# Mutating a minibinder against ribosomal protein uL10

The target was large ribosomal subunit protein uL10 from Fusobacteriaceae.

Target sequence: MATQLKKELVAELVEKISKAQSIVLVDYQGLKVNQETELRKQMRENGAEYLVAKNRLFKIALAEAGIADKFDDLLEGTTAFAFGYADPVTPAKVVYDVEAAQAKANAKAKKTIFTIKGGVLTGKRVEASEVVALAKLPSREQLLSMVLNGMLGPVRKLAYATVAIAEKKEAAAE

Starting minibinder: SESIEAWRRVFARYGKEEMFERFLSALQSMDGSAGRFLSENQDAFDSFLDSADSPEDKADVKMMRLILIVLG

Predicted structure:
Amino acid sequence: MATQLKKELVAELVEKISKAQSIVLVDYQGLKVNQETELRKQMRENGAEYLVAKNRLFKIALAEAGIADKFDDLLEGTTAFAFGYADPVTPAKVVYDVEAAQAKANAKAKKTIFTIKGGVLTGKRVEASEVVALAKLPSREQLLSMVLNGMLGPVRKLAYATVAIAEKKEAAAE
Amino acid sequence: SESIEAWRRVFARYGKEEMFERFLSALQSMDGSAGRFLSENQDAFDSFLDSADSPEDKADVKMMRLILIVLG
Repeated sequence: MATQLKKELVAELVEKISKAQSIVLVDYQGLKVNQETELRKQMRENGAEYLVAKNRLFKIALAEAGIADKFDDLLEGTTAFAFGYADPVTPAKVVYDVEAAQAKANAKAKKTIFTIKGGVLTGKRVEASEVVALAKLPSREQLLSMVLNGMLGPVRKLAYATVAIAEKKEAAAE
Repeated sequence: SESIEAWRRVFARYGKEEMFERFLSALQSMDGSAGRFLSENQDAFDSFLDSADSPEDKADVKMMRLILIVLG
């Protein structure tokens, strides 16, 4: 019974991982029930899905889905997963908007709740800074117009901001 | 543009100028080529990121990959 249920849960996760164009991993501890309900609604409305799963089951499902990268450091504590089925950008954007709102609301307390841990893009592990960068990129139509007009300066500035964020985070941890 | 030429120089620094020309062509084709280019070149991007010497070069390469994801 329990072994069969675990196998079924893993199989469901493997299917979701295989179908998703992107996955965002978040630490969801501290998010209020009404905020989580709105997050799930935003995900559903945009062809995405937000769910909580056990870290050990998700680790097994990633391996079975053929994703070779290691996620042990991200699959600790309270983890939720946002799957982008209709497009790769929406889960990053929705999750980032919530993270940014929480950071602003808690800035003076220096308390962090609901943070991006990292992601999976095109079957490869990406870091949290890459997920944030993806969330900050303009829409497909706007980006295409910028590329066709050779206006990639703002995009390069965003790329370098992700480097500055990563360096600041490392310095703070030292 | 200056940004495109800067990225061309990054690719050239690592001997990948032909890959950059294909990247640029895929971006400008407007026919789903960005997604195909990414799927066909994932290992090349991974190798590029592993060999890149500076955080700035890695950031440029990572952003190029993100652009392909958005446009694919």

All structures and binding effects described here were predicted by computation, not measured in experiments.

## 1. Positions 7 and 56

Phenylalanine in place of Trp7, with arginine in place of Glu56, was predicted to be neutral, so the starting sequence remained the working design. The smaller ring on binder helix 1 still lay against the target's Leu152 and Arg156. On helix 4, arginine touched target Tyr160 as glutamate had, suggesting that this contact did not depend on charge.

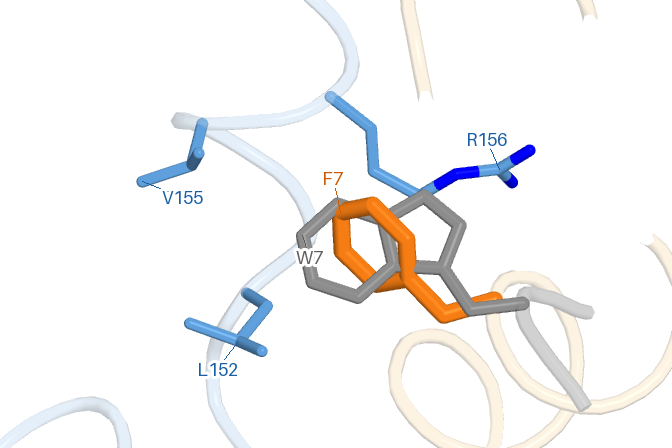
Phenylalanine in place of Trp7 beside Leu152, Val155 and Arg156, with the old side chain gray, the new one orange and target residues blue. Throughout, dashed lines are the polar contacts of just the one model drawn; the description keeps to bonds found in a majority of the models.

## 2. Positions 42 and 62

With serine in place of Gln42 and leucine in place of Lys62, predicted affinity fell sharply, and the mutant was dropped. Gln42, on helix 3, had only grazed the target, whereas Lys62, on helix 4, had rested against target Glu130. Losing a positive charge beside that acid may have mattered, but the mutant could not be placed reliably on the target.

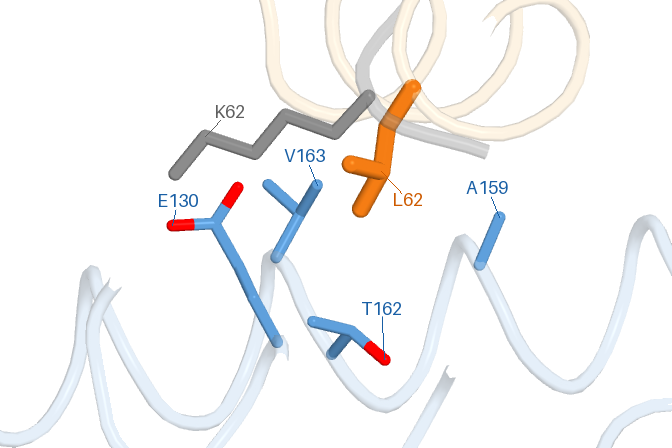
Leucine in place of Lys62, with target Glu130, Ala159, Thr162 and Val163.

## 3. Positions 56 and 59

Leucine in place of both Glu56 and Ala59 was strongly disfavored by the calculation and was not kept. The original residues had met the target's Tyr160 and Ala159, respectively. No dependable binding arrangement emerged, although the close alanine-to-alanine approach plausibly left little room for a branched side chain.

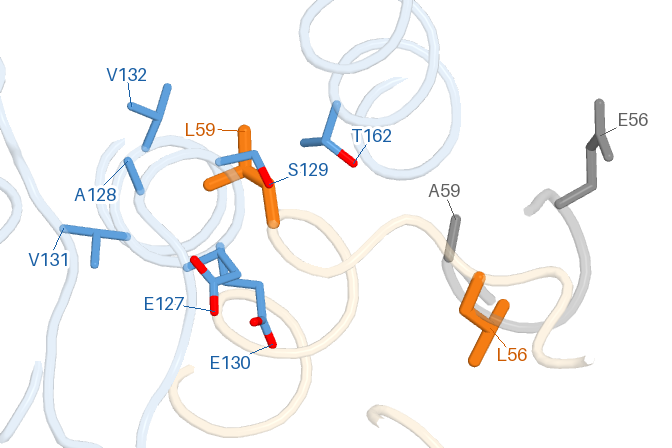
Leucine in place of Glu56 and Ala59, overlaid on the earlier design's pose, with target residues Glu127 to Val132 and Thr162.

## 4. Positions 67 and 69

A mutant with arginine in place of Ile67 and glycine in place of Ile69 ranked far worse and was discarded. Ile67 had nestled against target Leu143 and Val155, and Ile69 against Pro88, Leu121 and Thr122. The new complex was too uncertain to interpret. Burying a charge is generally costly, however, and glycine both removes packing surface and tends to destabilize helices.

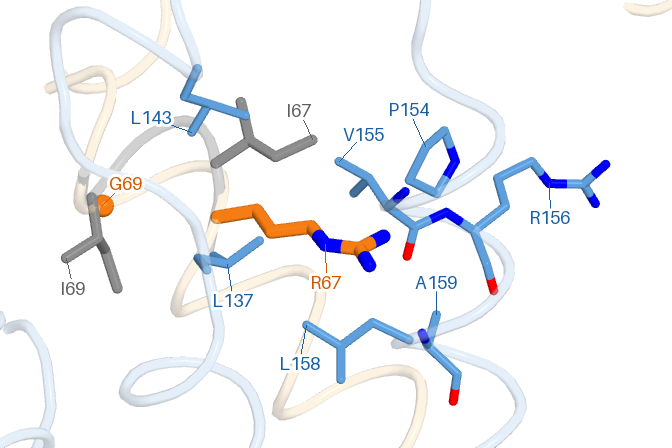
Arginine in place of Ile67 and glycine in place of Ile69, overlaid on the earlier pose, with target residues including Leu137, Leu143 and Val155.

## 5. Positions 3 and 60

Predicted affinity rose with aspartate in place of Ser3 and methionine in place of Asp60, and this mutant became the working design. On helix 1, Asp3 kept serine's contact with target Leu152 and its hydrogen bond to the Gly153 backbone, while adding a salt bridge to Arg156. Met60 gave up aspartate's salt bridge to that same arginine and its hydrogen bond to target Tyr160, but packed against both residues.

The arginine's acidic partner had thus moved from helix 4 to helix 1. Pairing its charge while covering nearby nonpolar surface may explain the gain, though neither mutation was tested alone.

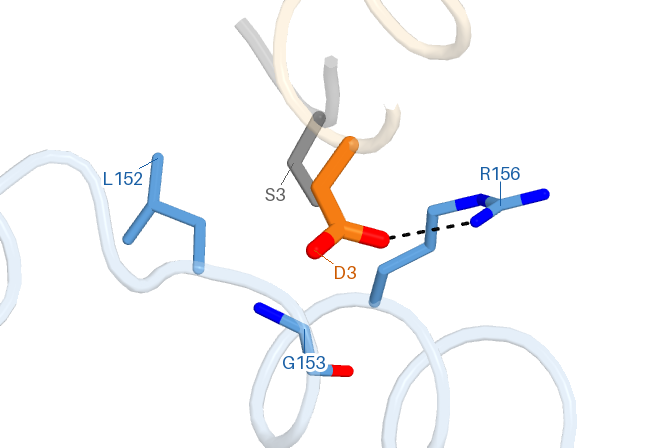
Aspartate in place of Ser3, with target Leu152, Gly153 and Arg156.

## 6. Positions 63 and 65

Glutamine in place of Met63, together with glutamate in place of Arg65, was predicted to be strongly deleterious, and neither was retained. Met63 had reached the target's Leu137, Val155, Leu158 and Ala159, while the more polar glutamine lost both leucines. The charge reversal at 65 removed a salt bridge to target Glu130. Either loss on helix 4 could have accounted for the decline.

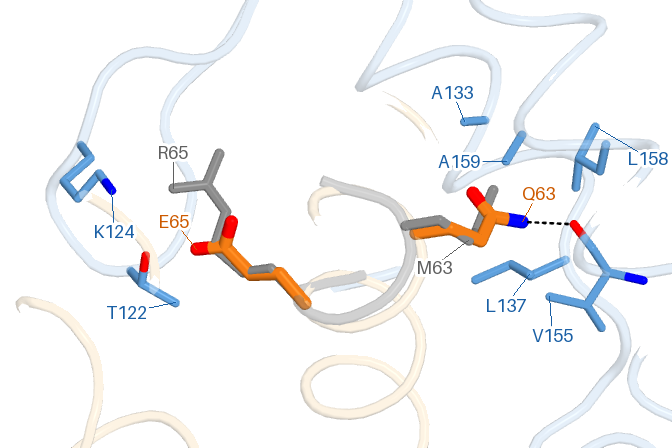
Glutamine in place of Met63 and glutamate in place of Arg65, with target residues including Lys124, Leu137, Val155 and Leu158.

## 7. Positions 56 and 67

Predicted affinity was much lower with phenylalanine in place of Glu56 and aspartate in place of Ile67, so the working design stood. The modelled complex was unreliable, leaving it unknown whether the new ring could meet target Tyr160. As in mutant 4, a charge had replaced the isoleucine facing target Leu143 and Val155, suggesting that this patch suited neither sign of charge.

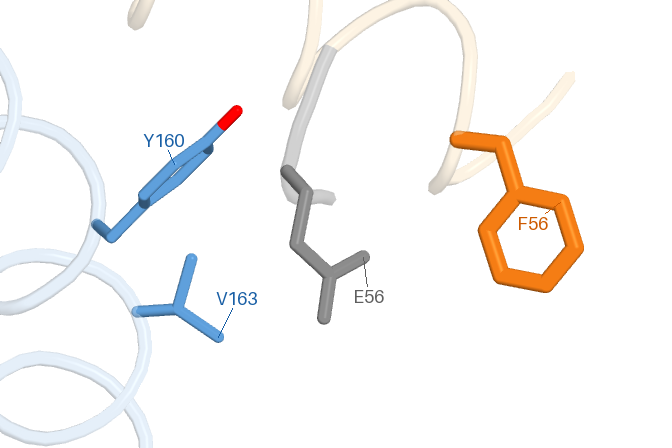
Phenylalanine in place of Glu56, overlaid on the earlier pose, with target Tyr160 and Val163.

## 8. Positions 6 and 71

The mutant carrying tryptophan in place of both Ala6 and Leu71 ranked far worse and was set aside. Trp6 kept alanine's contact with target Arg156 and reached Tyr160, but the binder's Trp7 lost Arg156 and its Met60 lost Tyr160. At the end of helix 4, Trp71 still touched target Leu143 and Leu144, but the backbone hydrogen bond to Arg140 disappeared. The bulky rings seemed to displace existing interactions.

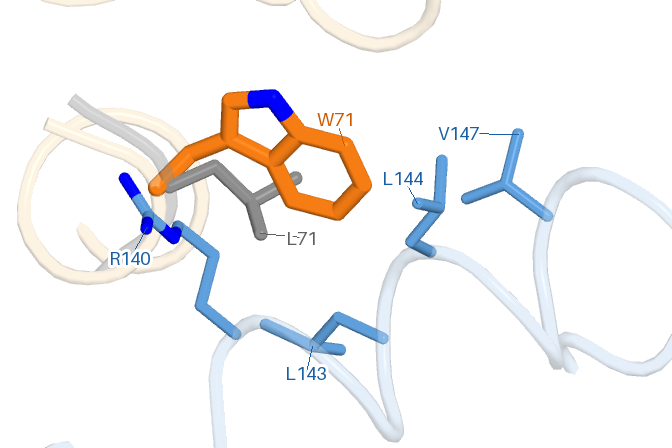
Tryptophan in place of Leu71, with target Arg140, Leu143, Leu144 and Val147.

## 9. Positions 27 and 30

Valine in place of Leu27, with glutamine in place of Met30, was favored by the calculation, and both entered the working design. Val27, on helix 2, preserved the contact with target Val147, and Gln30, in the following loop, preserved the one with Leu144. Elsewhere, binder Ile4 regained a contact with target Gly150. These modest differences did not clearly explain the improvement.

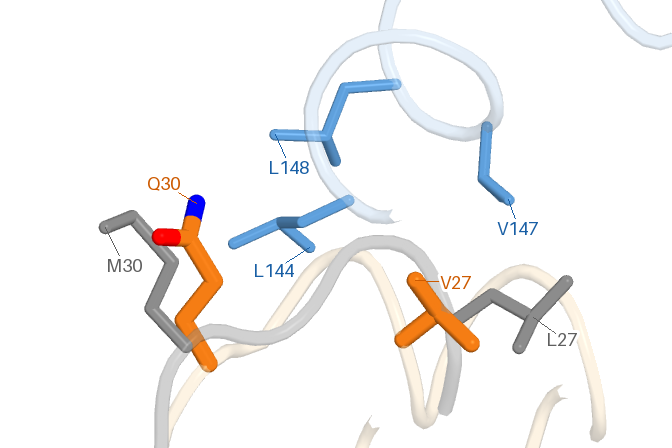
Valine in place of Leu27 and glutamine in place of Met30, with target Leu144, Val147 and Leu148.

## 10. Positions 7 and 56

On this updated background, phenylalanine in place of Trp7 and arginine in place of Glu56 left predicted affinity about level, and were not adopted. Phe7 kept tryptophan's contacts with target Val155 and Arg156 and added Leu152, which binder Ile4 also reached. Arg56 stayed against target Tyr160. The extra packing brought no evident benefit.

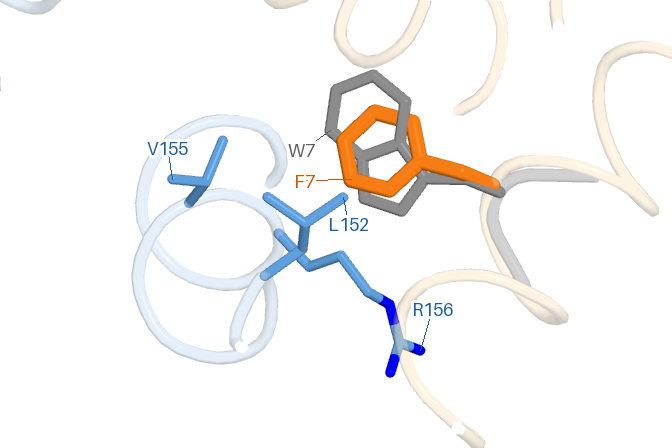
Phenylalanine in place of Trp7, with target Leu152, Val155 and Arg156.

## 11. Positions 2 and 7

With aspartate in place of Glu2 and phenylalanine in place of Trp7, the mutant ranked about the same, leaving the working design unchanged. Neither acid at the start of helix 1 engaged the target consistently. Phe7 exchanged target Val155 for Leu152 while keeping Arg156, apparently an even trade between hydrophobic neighbors.

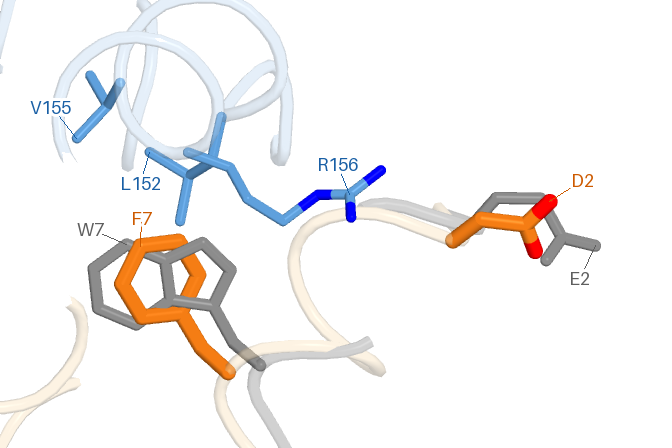
Phenylalanine in place of Trp7 and aspartate in place of Glu2, with target Leu152, Val155 and Arg156.

## 12. Positions 39 and 56

Arginine in place of both Ser39 and Glu56 was neither favored nor disfavored by the calculation, and was not carried forward. Position 39, on helix 3, had no lasting target contact before or after, and position 56 still leaned on target Tyr160. Binder Trp7 gained a hydrogen bond to the backbone of target Leu152, without apparent effect.

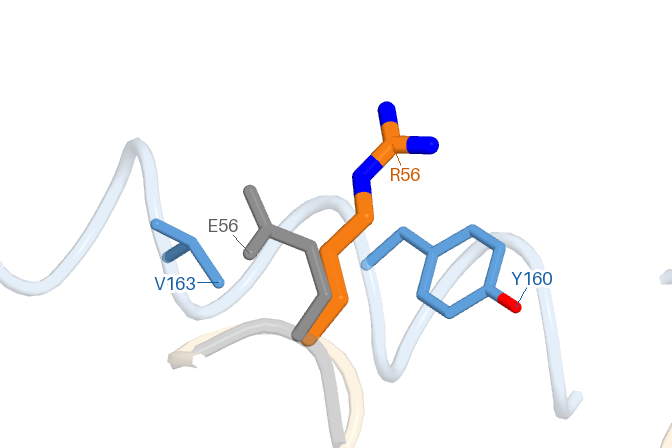
Arginine in place of Glu56, with target Tyr160 and Val163.

## 13. Positions 7 and 17

Phenylalanine in place of Trp7, paired with arginine in place of Glu17, was predicted to be neutral, so the working design was retained. The ring again traded target Val155 for Leu152 and kept Arg156. Residue 17, on helix 2, formed no persistent contact with either charge, which probably explained why the reversal was tolerated.

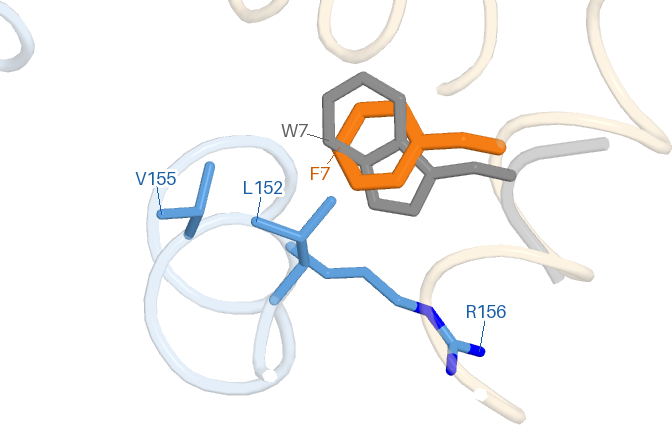
Phenylalanine in place of Trp7 near target Leu152, Val155 and Arg156.

## 14. Positions 56 and 59

Serine in place of Glu56 and valine in place of Ala59 lowered predicted affinity steeply, and the pair was rejected. The short serine lost target Tyr160, as did binder Met60. Valine pressed on target Ala159 and Val163, which alanine had only brushed in the working design. Together with mutant 3, this hinted that bulk at 59 disturbed the seating of helix 4, although position 56 had changed both times.

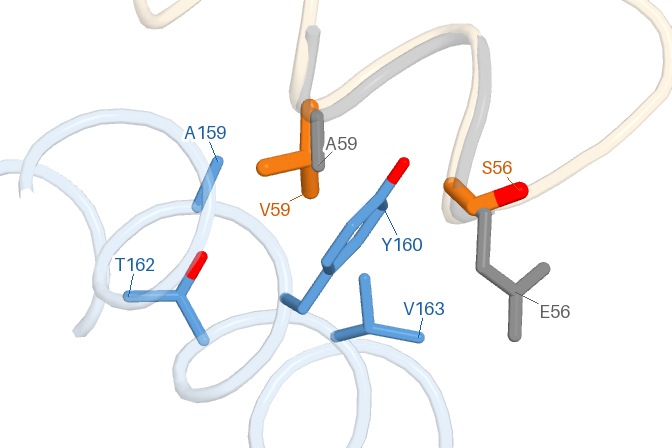
Valine in place of Ala59 and serine in place of Glu56, with target Ala159, Tyr160, Thr162 and Val163.

## 15. Positions 24 and 62

Serine in place of Leu24, with glycine in place of Lys62, ranked far worse and was not kept. Leu24, on helix 2, had only skimmed target Val147, and serine made no stable contact. Gly62 lost target Glu130, as did binder Leu66. Like mutant 2, this suggested a role for lysine beside that acid, though the mutations might also have weakened the binder's fold.

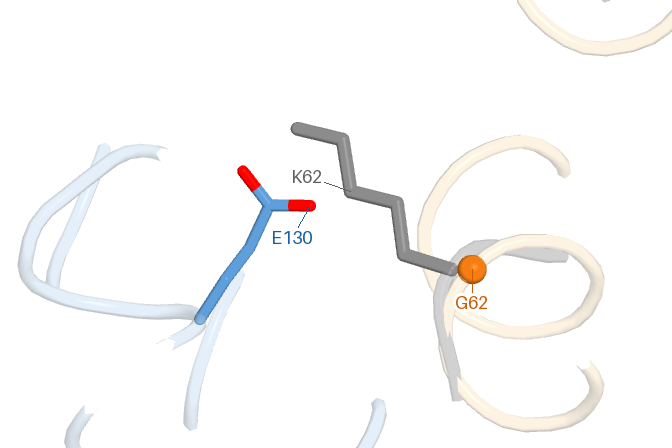
Glycine in place of Lys62, with target Glu130.

## What the predictions favored

Mutant 9 was the best design overall, ranking better than the start and having a confidently modelled interface. It carried Asp3, Val27, Gln30 and Met60.

Final sequence: SEDIEAWRRVFARYGKEEMFERFLSAVQSQDGSAGRFLSENQDAFDSFLDSADSPEDKAMVKMMRLILIVLG

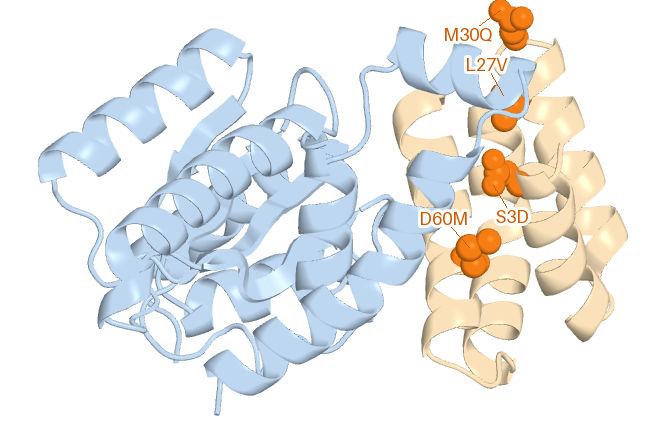
The final complex, with the target pale blue, the binder pale orange and the side chains that differ from the start as orange spheres.

Binder helix 4 carried most of the interface. The predictions favored keeping its hydrophobic Met63, Leu66, Ile67, Ile69, Val70 and Leu71 against the target surface that included Leu121, Leu134, Leu137, Leu143 and Val155. They also favored positive Lys62 and Arg65 beside target Glu130, and an acid at 3 combined with methionine at 60 around target Arg156. Valine at 27 and glutamine at 30 were preferred as a pair, facing target Val147 and Leu144.

Position 7 accepted either tryptophan or phenylalanine, and position 56 either glutamate or arginine. Mutations away from the interface, at 2, 17 and 39, brought no predicted gain.

The calculation argued against charge at 67, glutamine at 63, glycine at 69, loss of the positive charges near target Glu130, larger residues at 59, and tryptophan at 6 and 71. Because every mutant combined two mutations, these position-by-position preferences remained inferences.